The target was small ribosomal subunit protein uS10.

Target sequence: MSKAQRMRIKLKSFDYKLLEQSAKKIVETAKNTGAEVSGPVPLPTDREVITIIRAPHKYKDSREQFEIKTHKRLIDIIKPTQKTVDALMRVELPAGVDIEIKLKEV

Starting binder: ERVRRVRVDAPQLRNVEVVEFEEDGRTRYRATVEIYAADDRLLSRARALAQAVTADGRIAFFKVRGLRERGEPFTRLLAVELLPQ

All structures and effects on binding described here were computed rather than measured, and may be mistaken.

## Step 1: Position 61

The Phe61→Leu mutation replaced a ring on the binder's fifth strand that rested against the target's Met7, Val85 and Leu103. Introduced into the binder, it gave a lower predicted affinity, and the starting design remained the running best. The variant could not be placed reliably on the target. Leucine is hydrophobic too, but it was probably too small to span this patch.

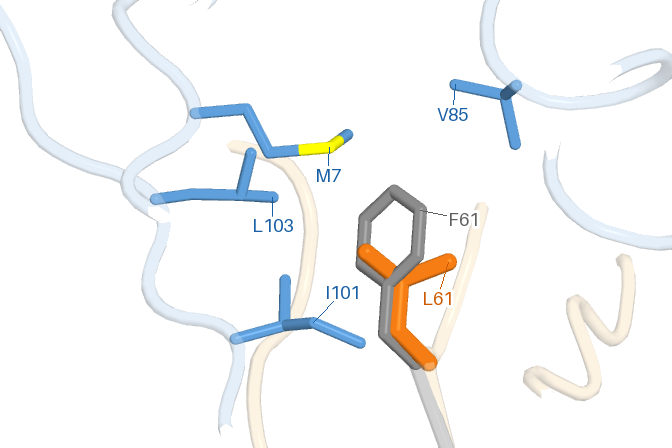
Phe61→Leu near target Met7, Val85, Ile101 and Leu103, with the old side chain gray, the new one orange and target residues blue. In every panel, a dashed line is a polar contact in that particular model; a bond that most other predictions lack is treated as absent in the text.

## Step 2: Positions 53, 55 and 76

Val53→Trp, Ala55→Tyr and Arg76→Lys came together. Val53 had only grazed the target's Leu103, and Ala55 its Gln5 and Glu105, while Arg76 had a salt bridge to target Glu92 and a hydrogen bond to the Met89 backbone. What the trio did, basically, was reduce predicted binding, so it was dropped. No dependable bound structure emerged, and no single mutation could be blamed.

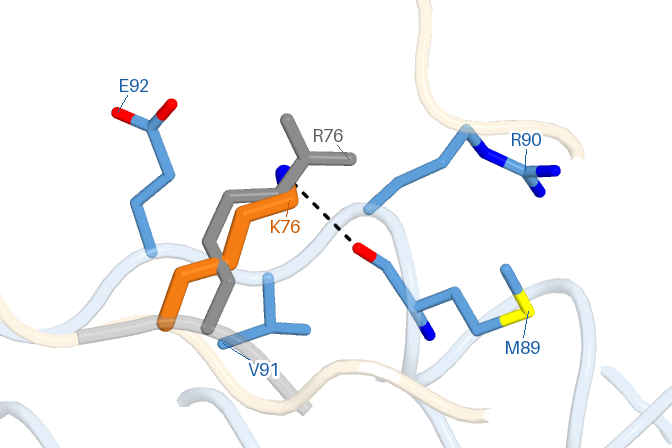
Arg76→Lys beside target Met89, Arg90, Val91 and Glu92.

## Step 3: Position 74

Phe74→Val shrank a side chain on the sixth strand that lay against target Glu92. The mutation greatly boosted predicted affinity for the target, and this variant became the running best.

Valine still touched Glu92, and binder Arg68 now leaned on that glutamate as well, although binder Arg76 lost its hydrogen bond to target Met89. Valine's branched side chain suits a strand, and the large ring may have fitted awkwardly beside a charged residue. These modest contact changes did not fully explain so large a gain.

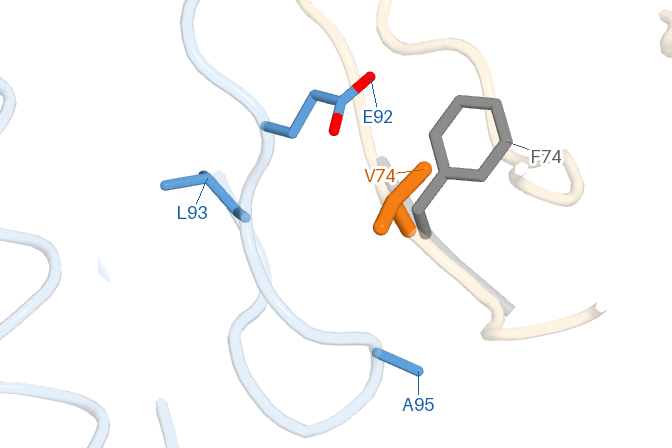
Phe74→Val with target Glu92, Leu93 and Ala95.

## Step 4: Position 76

Arg76→Lys was now tried alone, at an arginine that lay along target Glu92 and paired with its charge. In this binder, it gave a weaker computed affinity, and arginine stayed. Lysine kept both interactions and added a hydrogen bond to the target's Met89 backbone, while binder Lys63 lost its bond to the backbone of target Ile99. That trade offered no clear explanation, but preserving the charge was evidently not enough.

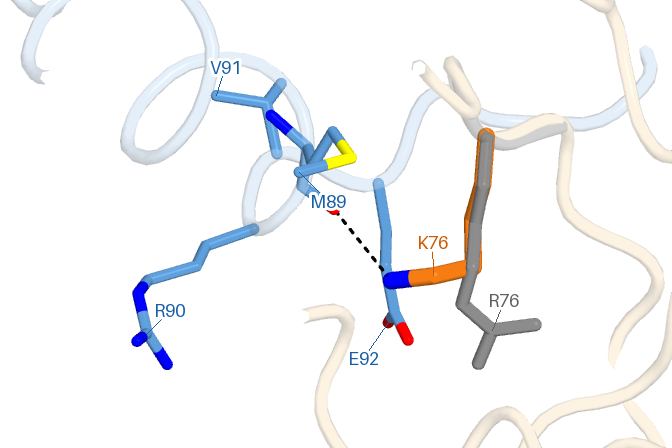
Arg76→Lys facing the target stretch from Met89 to Glu92.

## Step 5: Position 68

Arg68→Asn removed another arginine that touched target Glu92 and formed a salt bridge with it. Its effect was to boost predicted binding, and it joined Val74 in the running best. Asparagine made a hydrogen bond to Glu92, and elsewhere binder Ala55 settled against target Glu105. With binder Arg76 already balancing the charge on Glu92, a short, neutral partner may have cost less to hold in place than a second flexible arginine.

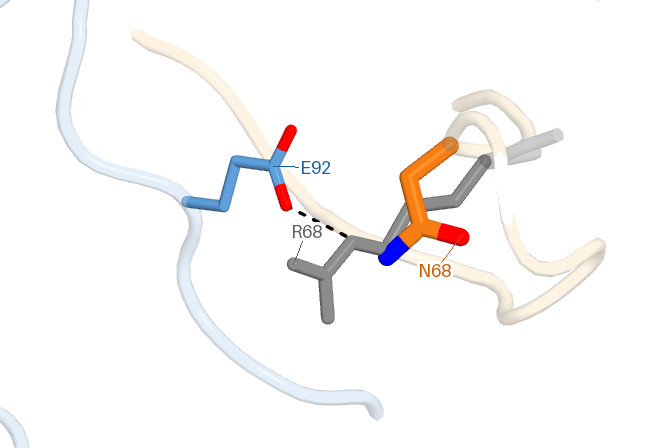
Arg68→Asn next to target Glu92.

## Step 6: Positions 55, 59 and 68

This step combined Ala55→Gly, Ile59→Val and Asn68→Gln. Ala55 had rested on target Glu105, Ile59 had brushed target Met1 and Gln82, and Asn68 had hydrogen-bonded to target Glu92. The mutations severely compromised predicted affinity and were discarded.

Glycine and glutamine kept only faint contacts, and valine had no lasting one. Binder Leu77 also lost touch with target Leu88, though binder Asp9 no longer sat near the like charge of target Asp86. Several small losses may have added up, perhaps along with the flexibility glycine brings to a loop.

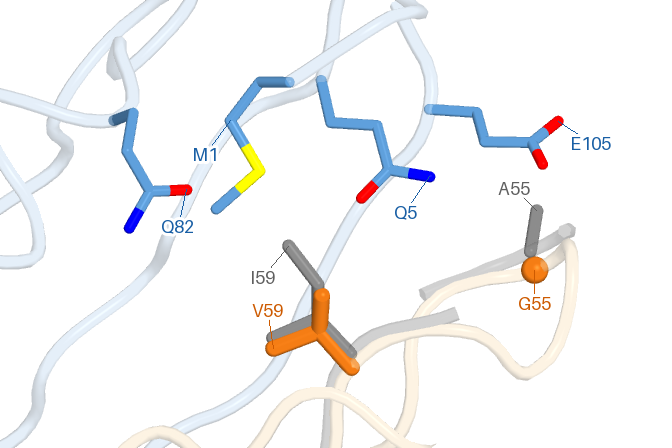
Ala55→Gly and Ile59→Val with target Met1, Gln5, Gln82 and Glu105.

## Step 7: Position 55

Ala55→Pro changed the loop residue lying against target Glu105. Introduced into the binder, it gave a predicted affinity that was roughly conserved, and the running best stood. Proline only skimmed Glu105, and binder Ala52 lost contact with target Lys102, which suggested that neither contact contributed much.

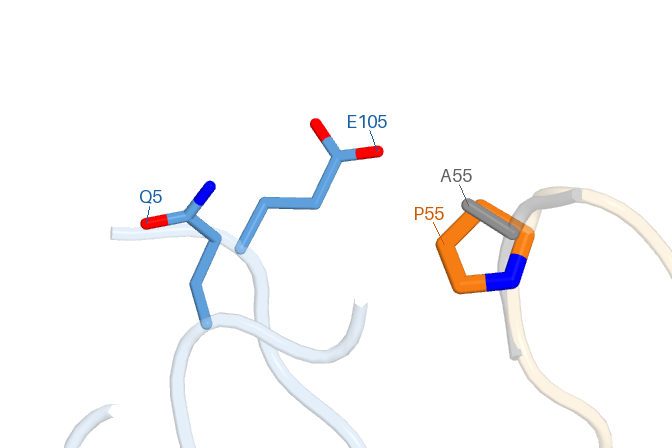
Ala55→Pro near target Gln5 and Glu105.

## Step 8: Position 77

Leu77→Val shortened a sixth-strand side chain that reached the target's Leu88 and Ile101. What it did, basically, was leave modelled binding as it was, so leucine was retained. Valine reached only Ile101, and binder Ala55 and Arg76 no longer pressed against target Glu105 and Glu92, respectively. A smaller hydrophobic residue apparently sufficed here.

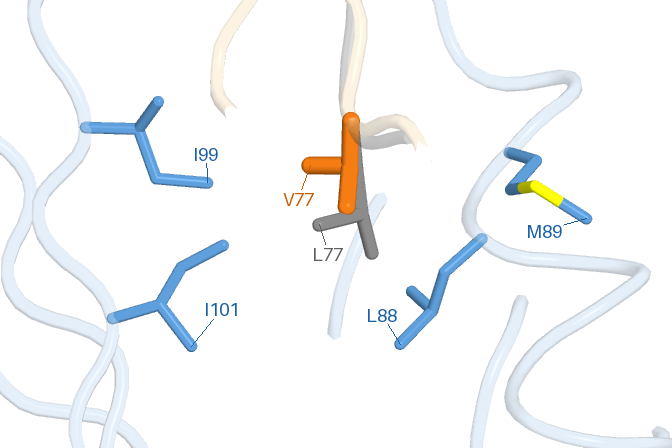
Leu77→Val among target Leu88, Met89, Ile99 and Ile101.

## Step 9: Position 79

Ala79→Thr enlarged a residue on the same strand whose methyl group sat against Met89 in the target's helix. The mutation sharply lowered predicted affinity and was not kept. Threonine touched target Val85 as well as Met89, while binder Ala55 slipped off target Glu105. Touching more does not mean fitting better: threonine probably crowded the helix, or pushed a hydroxyl into nonpolar surroundings with no partner.

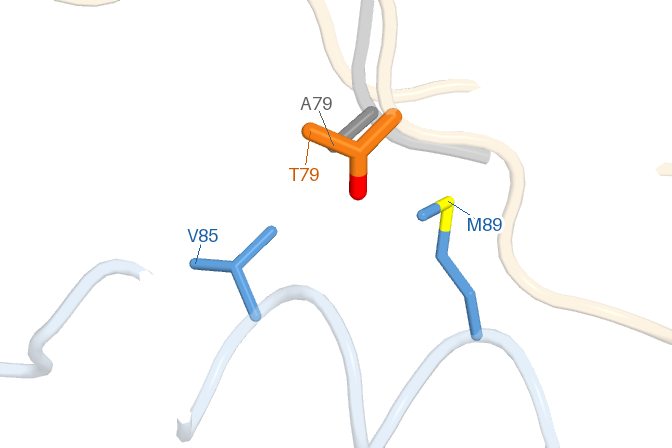
Ala79→Thr against target Val85 and Met89.

## Step 10: Positions 54 and 75

Thr54→Tyr altered a loop residue touching target Leu103, and Thr75→Trp a strand residue whose backbone paired with that of target Leu93. Together they gave a far weaker predicted affinity, and both threonines stayed.

The new residues kept the old contacts. Tyrosine also reached target Met1, while tryptophan lay on target Ala95 and hydrogen-bonded to the Val97 backbone. Elsewhere, however, binder Gln51 lost its hydrogen bond to target Ile101, binder Arg65 its salt bridge to target Asp98, and binder Ala55 its contact with target Glu105. One or both bulky rings may have shifted the surrounding interface.

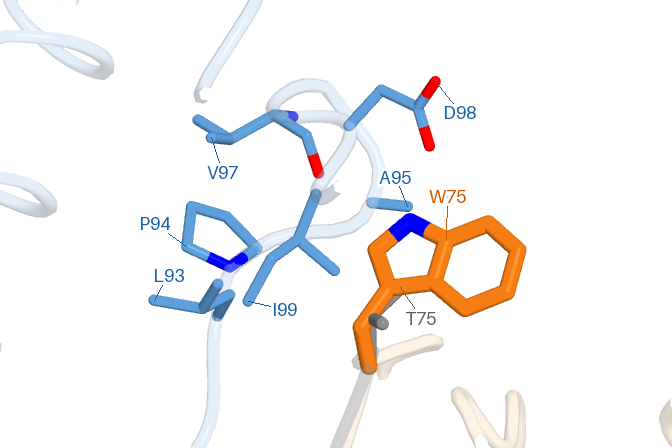
Thr75→Trp with target Leu93, Pro94, Ala95, Val97, Asp98 and Ile99.

## Step 11: Position 10

Ala10→Tyr put a ring on a loop position that had scarcely reached target Met89. It left predicted binding essentially as it was and was not carried forward. Tyrosine lay against the target's Met89 and Arg90, but the added contact perhaps only repaid the cost of fixing a large side chain in place.

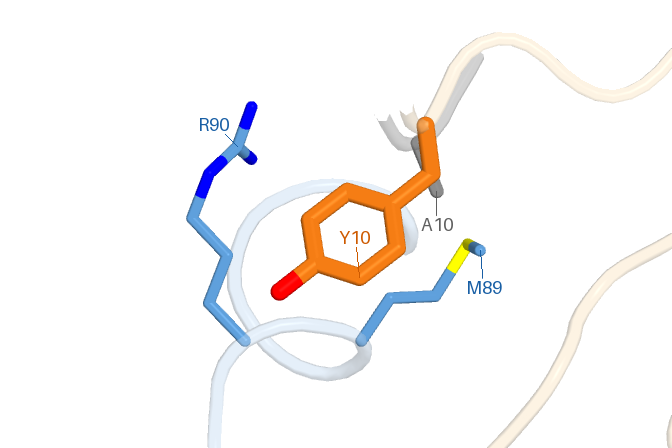
Ala10→Tyr beside target Met89 and Arg90.

## Step 12: Positions 9 and 63

Asp9→Arg was paired with Lys63→Arg. Asp9 had sat near another negative charge, target Asp86. Lys63 had formed a salt bridge with target Asp98, touched target Ile99 and hydrogen-bonded to its backbone. The mutations boosted predicted affinity for the target, and both entered the running best.

Arg9 lay against target Gln82 and Asp86, forming a salt bridge with the latter. Arg63 kept the lysine's contacts apart from the backbone bond, which binder Gln51 now made. Binder Phe61 gained contact with target Ile101, while binder Ala55 drew away from target Glu105. Turning repulsion into attraction at position 9 was a plausible cause, though it was not tested alone.

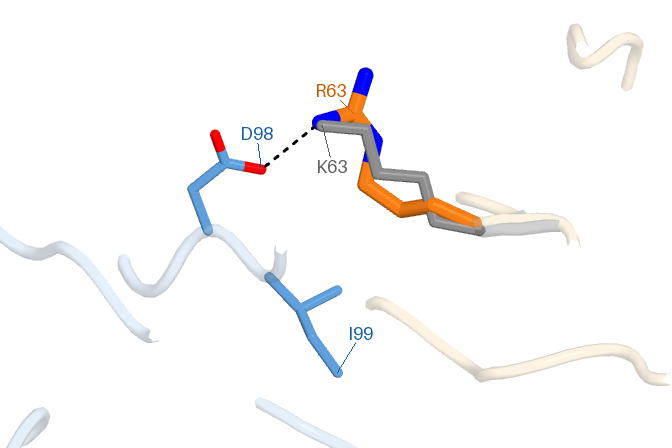
Lys63→Arg with target Asp98 and Ile99.

## Step 13: Positions 77 and 79

Leu77→Gln and Ala79→Asp replaced the leucine touching target Leu88 and Ile101 and the alanine touching target Met89. Introduced into the binder, they gave a severely compromised predicted affinity and were set aside. The variant's placement was too uncertain to read contacts from. An amide and a carboxylate both resist shedding water, so either could have been costly against this hydrophobic surface.

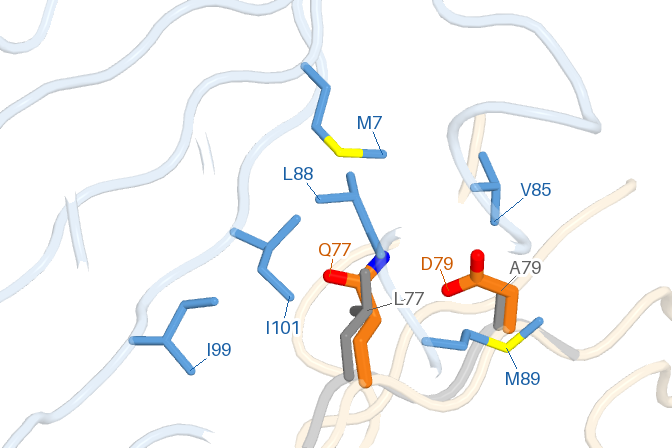
Leu77→Gln and Ala79→Asp, laid onto the earlier design's pose, near target Met7, Val85, Leu88, Met89, Ile99 and Ile101.

## Step 14: Positions 12, 63 and 83

Gln12→Leu and Leu83→Ile accompanied the reversal Arg63→Lys. Gln12 had lightly touched target Met89 and Arg90, Arg63 had engaged target Asp98 and Ile99, and Leu83 had no regular partner. What the set did was leave computed binding about level, and the running best was unchanged.

Neither Leu12 nor Ile83 held a contact. Lys63 took back the Ile99 backbone bond from binder Gln51, while binder Ala10 and Phe61 lost contact with target Met89 and Ile101, respectively. Either positive residue seemed to serve at position 63, which pointed indirectly to Arg9 as the source of the gain in step 12.

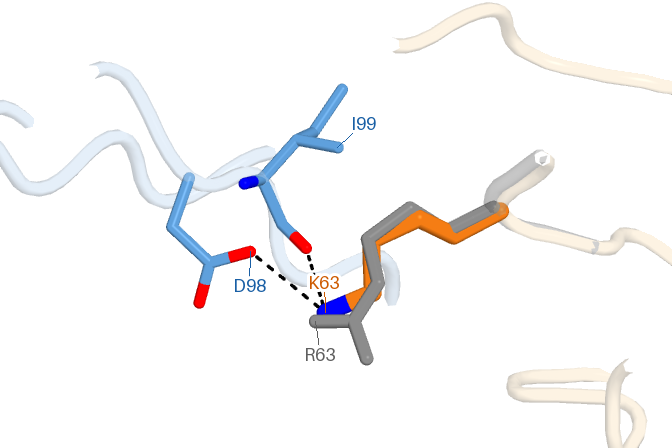
Arg63→Lys with target Asp98 and Ile99.

## Step 15: Positions 13, 55 and 76

Next came Leu13→Phe, Ala55→Arg and Arg76→Leu. Leu13 had made no consistent contact, Ala55 had grazed target Gln5 and Glu105, and Arg76 had held its salt bridge to target Glu92. The mutations raised predicted affinity, and all three passed into the running best.

Phe13 reached target Met89, Arg55 formed a salt bridge with Glu105, and Leu76 stayed against Glu92 without the charge pairing. Binder Arg65 and Thr75 gained hydrogen bonds to the target backbone at Ala95 and Val97, respectively. Aromatic rings sit well against methionine, so Phe13 may have helped, but the credit could not be divided.

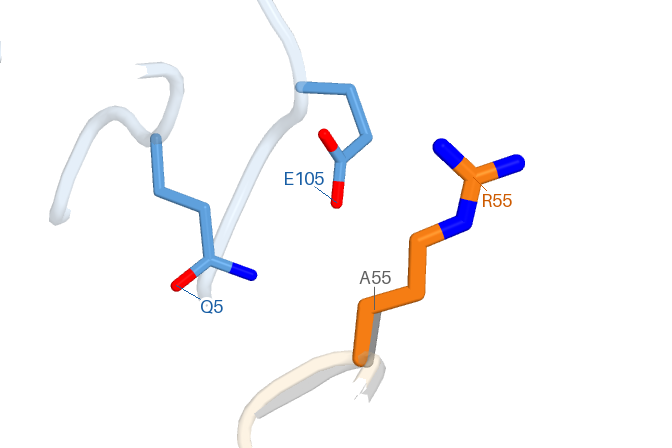
Ala55→Arg near target Gln5 and Glu105.

## Step 16: Positions 42 and 55

Leu42→Pro changed a loop residue with no stable target contact, while Arg55→Glu reversed the charge paired with target Glu105. Placed in the binder, they gave much the same predicted affinity, and neither was adopted. Pro42 remained out of contact, and Glu55 now faced a like charge. The salt bridge was therefore probably worth little, perhaps because water screened it.

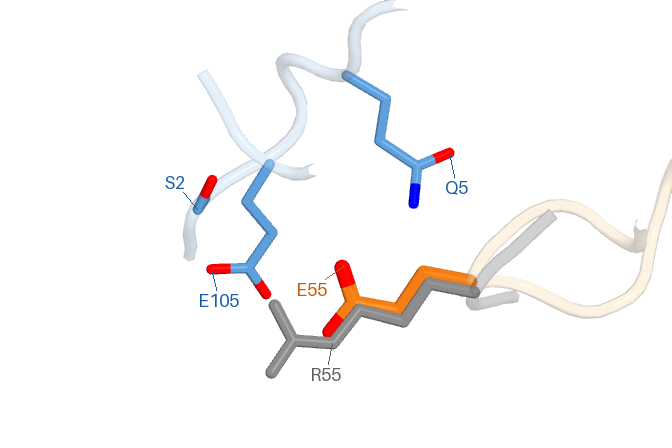
Arg55→Glu with target Ser2, Gln5 and Glu105.

## Step 17: Position 73

Pro73→Trp enlarged a sixth-strand residue that touched target Ala95 and shared a backbone hydrogen bond with it. What it did, basically, was leave expected binding unchanged, so proline stayed. Tryptophan preserved both interactions. Binder Arg70 gained a salt bridge to target Glu92 and binder Thr75 touched target Leu93, but binder Arg65 lost its bond to Ala95. The backbone may have mattered more here than the side chain.

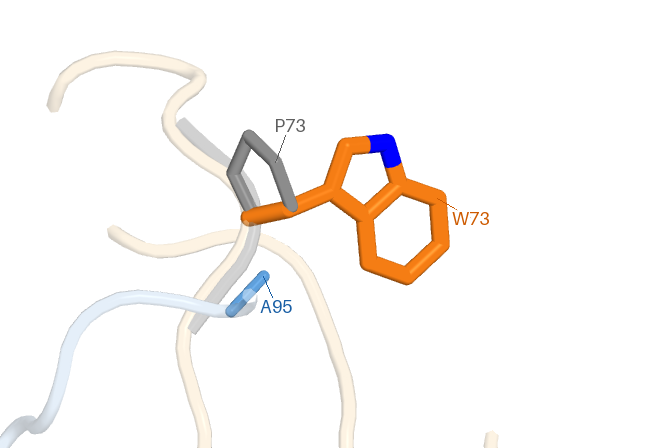
Pro73→Trp beside target Ala95.

## Step 18: Positions 12, 74 and 75

Gln12→Asn, Val74→Phe and Thr75→Val were made together. Gln12 had hydrogen-bonded to the target backbone at Met89, and Thr75 at Leu93 and Val97, while Val74 had touched target Glu92. The mutations compromised predicted affinity for the target and were dropped.

The shorter Asn12 hardly reached Met89, Phe74 still met Glu92, and Val75, lacking a hydroxyl, kept only the backbone pairing with Leu93. Binder Arg65 and Asn68 lost their hydrogen bonds to target Ala95 and Glu92. A penalty for phenylalanine would agree with step 3, but the other mutations could also have contributed.

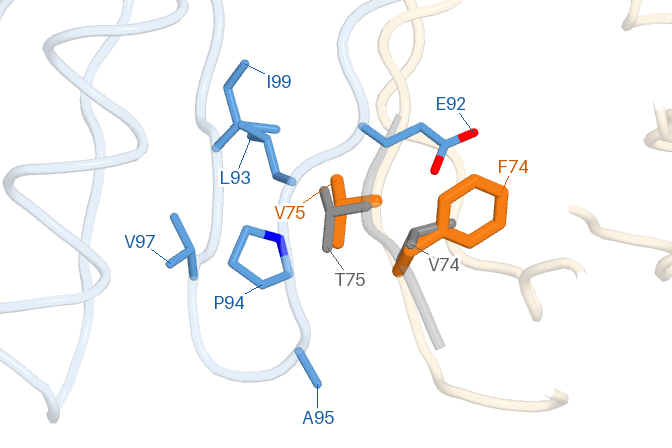
Thr75→Val and Val74→Phe with target Glu92, Leu93, Pro94, Ala95, Val97 and Ile99.

## Step 19: Positions 55 and 65

Arg55→Leu and Arg65→Asn replaced arginines that formed salt bridges with target Glu105 and Asp98, respectively. Arg65 had also bonded to the target's Ala95 backbone. Introduced into the binder, the pair gave a predicted affinity that was about conserved, and the running best stood. Leu55 rested on target Gln5 and Glu105, while Asn65 found no lasting partner. Binder Arg63 may have been enough to satisfy Asp98.

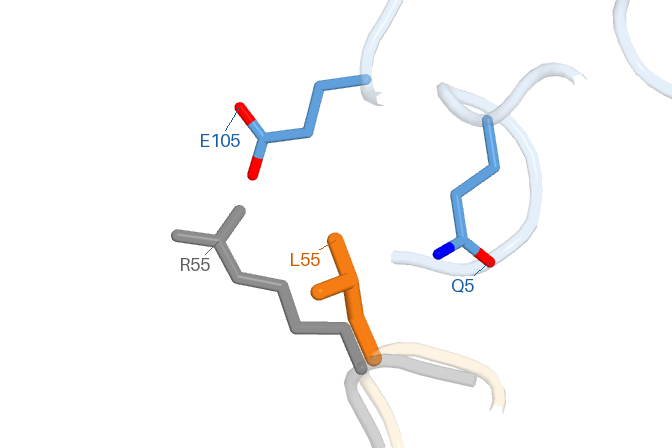
Arg55→Leu near target Gln5 and Glu105.

## The overall best and what the target wanted

The design from step 15 was the overall best, with predicted binding far better than that of the start. It carried Asp9→Arg, Leu13→Phe, Ala55→Arg, Lys63→Arg, Arg68→Asn, Phe74→Val and Arg76→Leu.

Final binder: ERVRRVRVRAPQFRNVEVVEFEEDGRTRYRATVEIYAADDRLLSRARALAQAVTRDGRIAFFRVRGLNERGEPVTLLLAVELLPQ

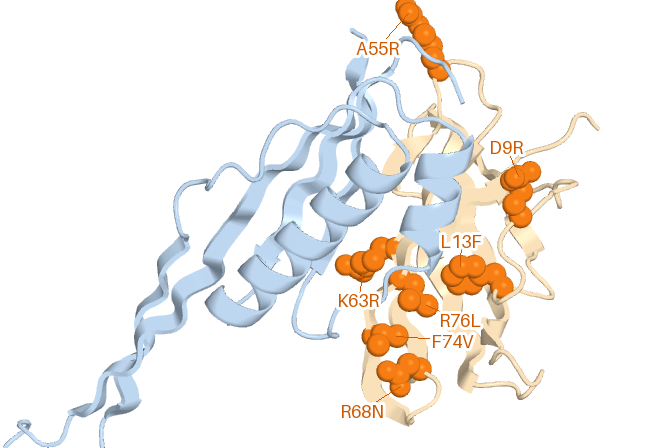
The whole final complex, with the target pale blue, the binder pale orange and side chains that differ from the start as orange spheres.

The predictions favored a closely fitted hydrophobic center. Binder Phe61 covered the target's Met7, Val85, Ile101 and Leu103, leucine or valine at binder position 77 met target Ile101, and a small alanine at 79 faced target Met89, which binder Phe13 also reached. Around this center, binder Gln12, Gln51, Pro73 and Thr75 made hydrogen bonds to the target's backbone.

Near target Glu92, the predictions favored valine at binder position 74 and asparagine at 68, the only gains traced to single mutations. Less directly, they supported arginine at 9 opposite target Asp86, and either arginine or lysine at 63 opposite target Asp98. Binder positions 10 and 73 accepted large rings, and 55 accepted several kinds of side chain.

The predictions argued against leucine at binder position 61, phenylalanine at 74, lysine at 76 and larger, polar residues at 79. They also disfavored polar residues at 77 and 79 together, bulky rings at 54 and 75 together, and the combination of Gly55, Val59 and Gln68. Extra contacts often brought no predicted benefit, and matching each side chain's size and polarity to its site appeared to matter more.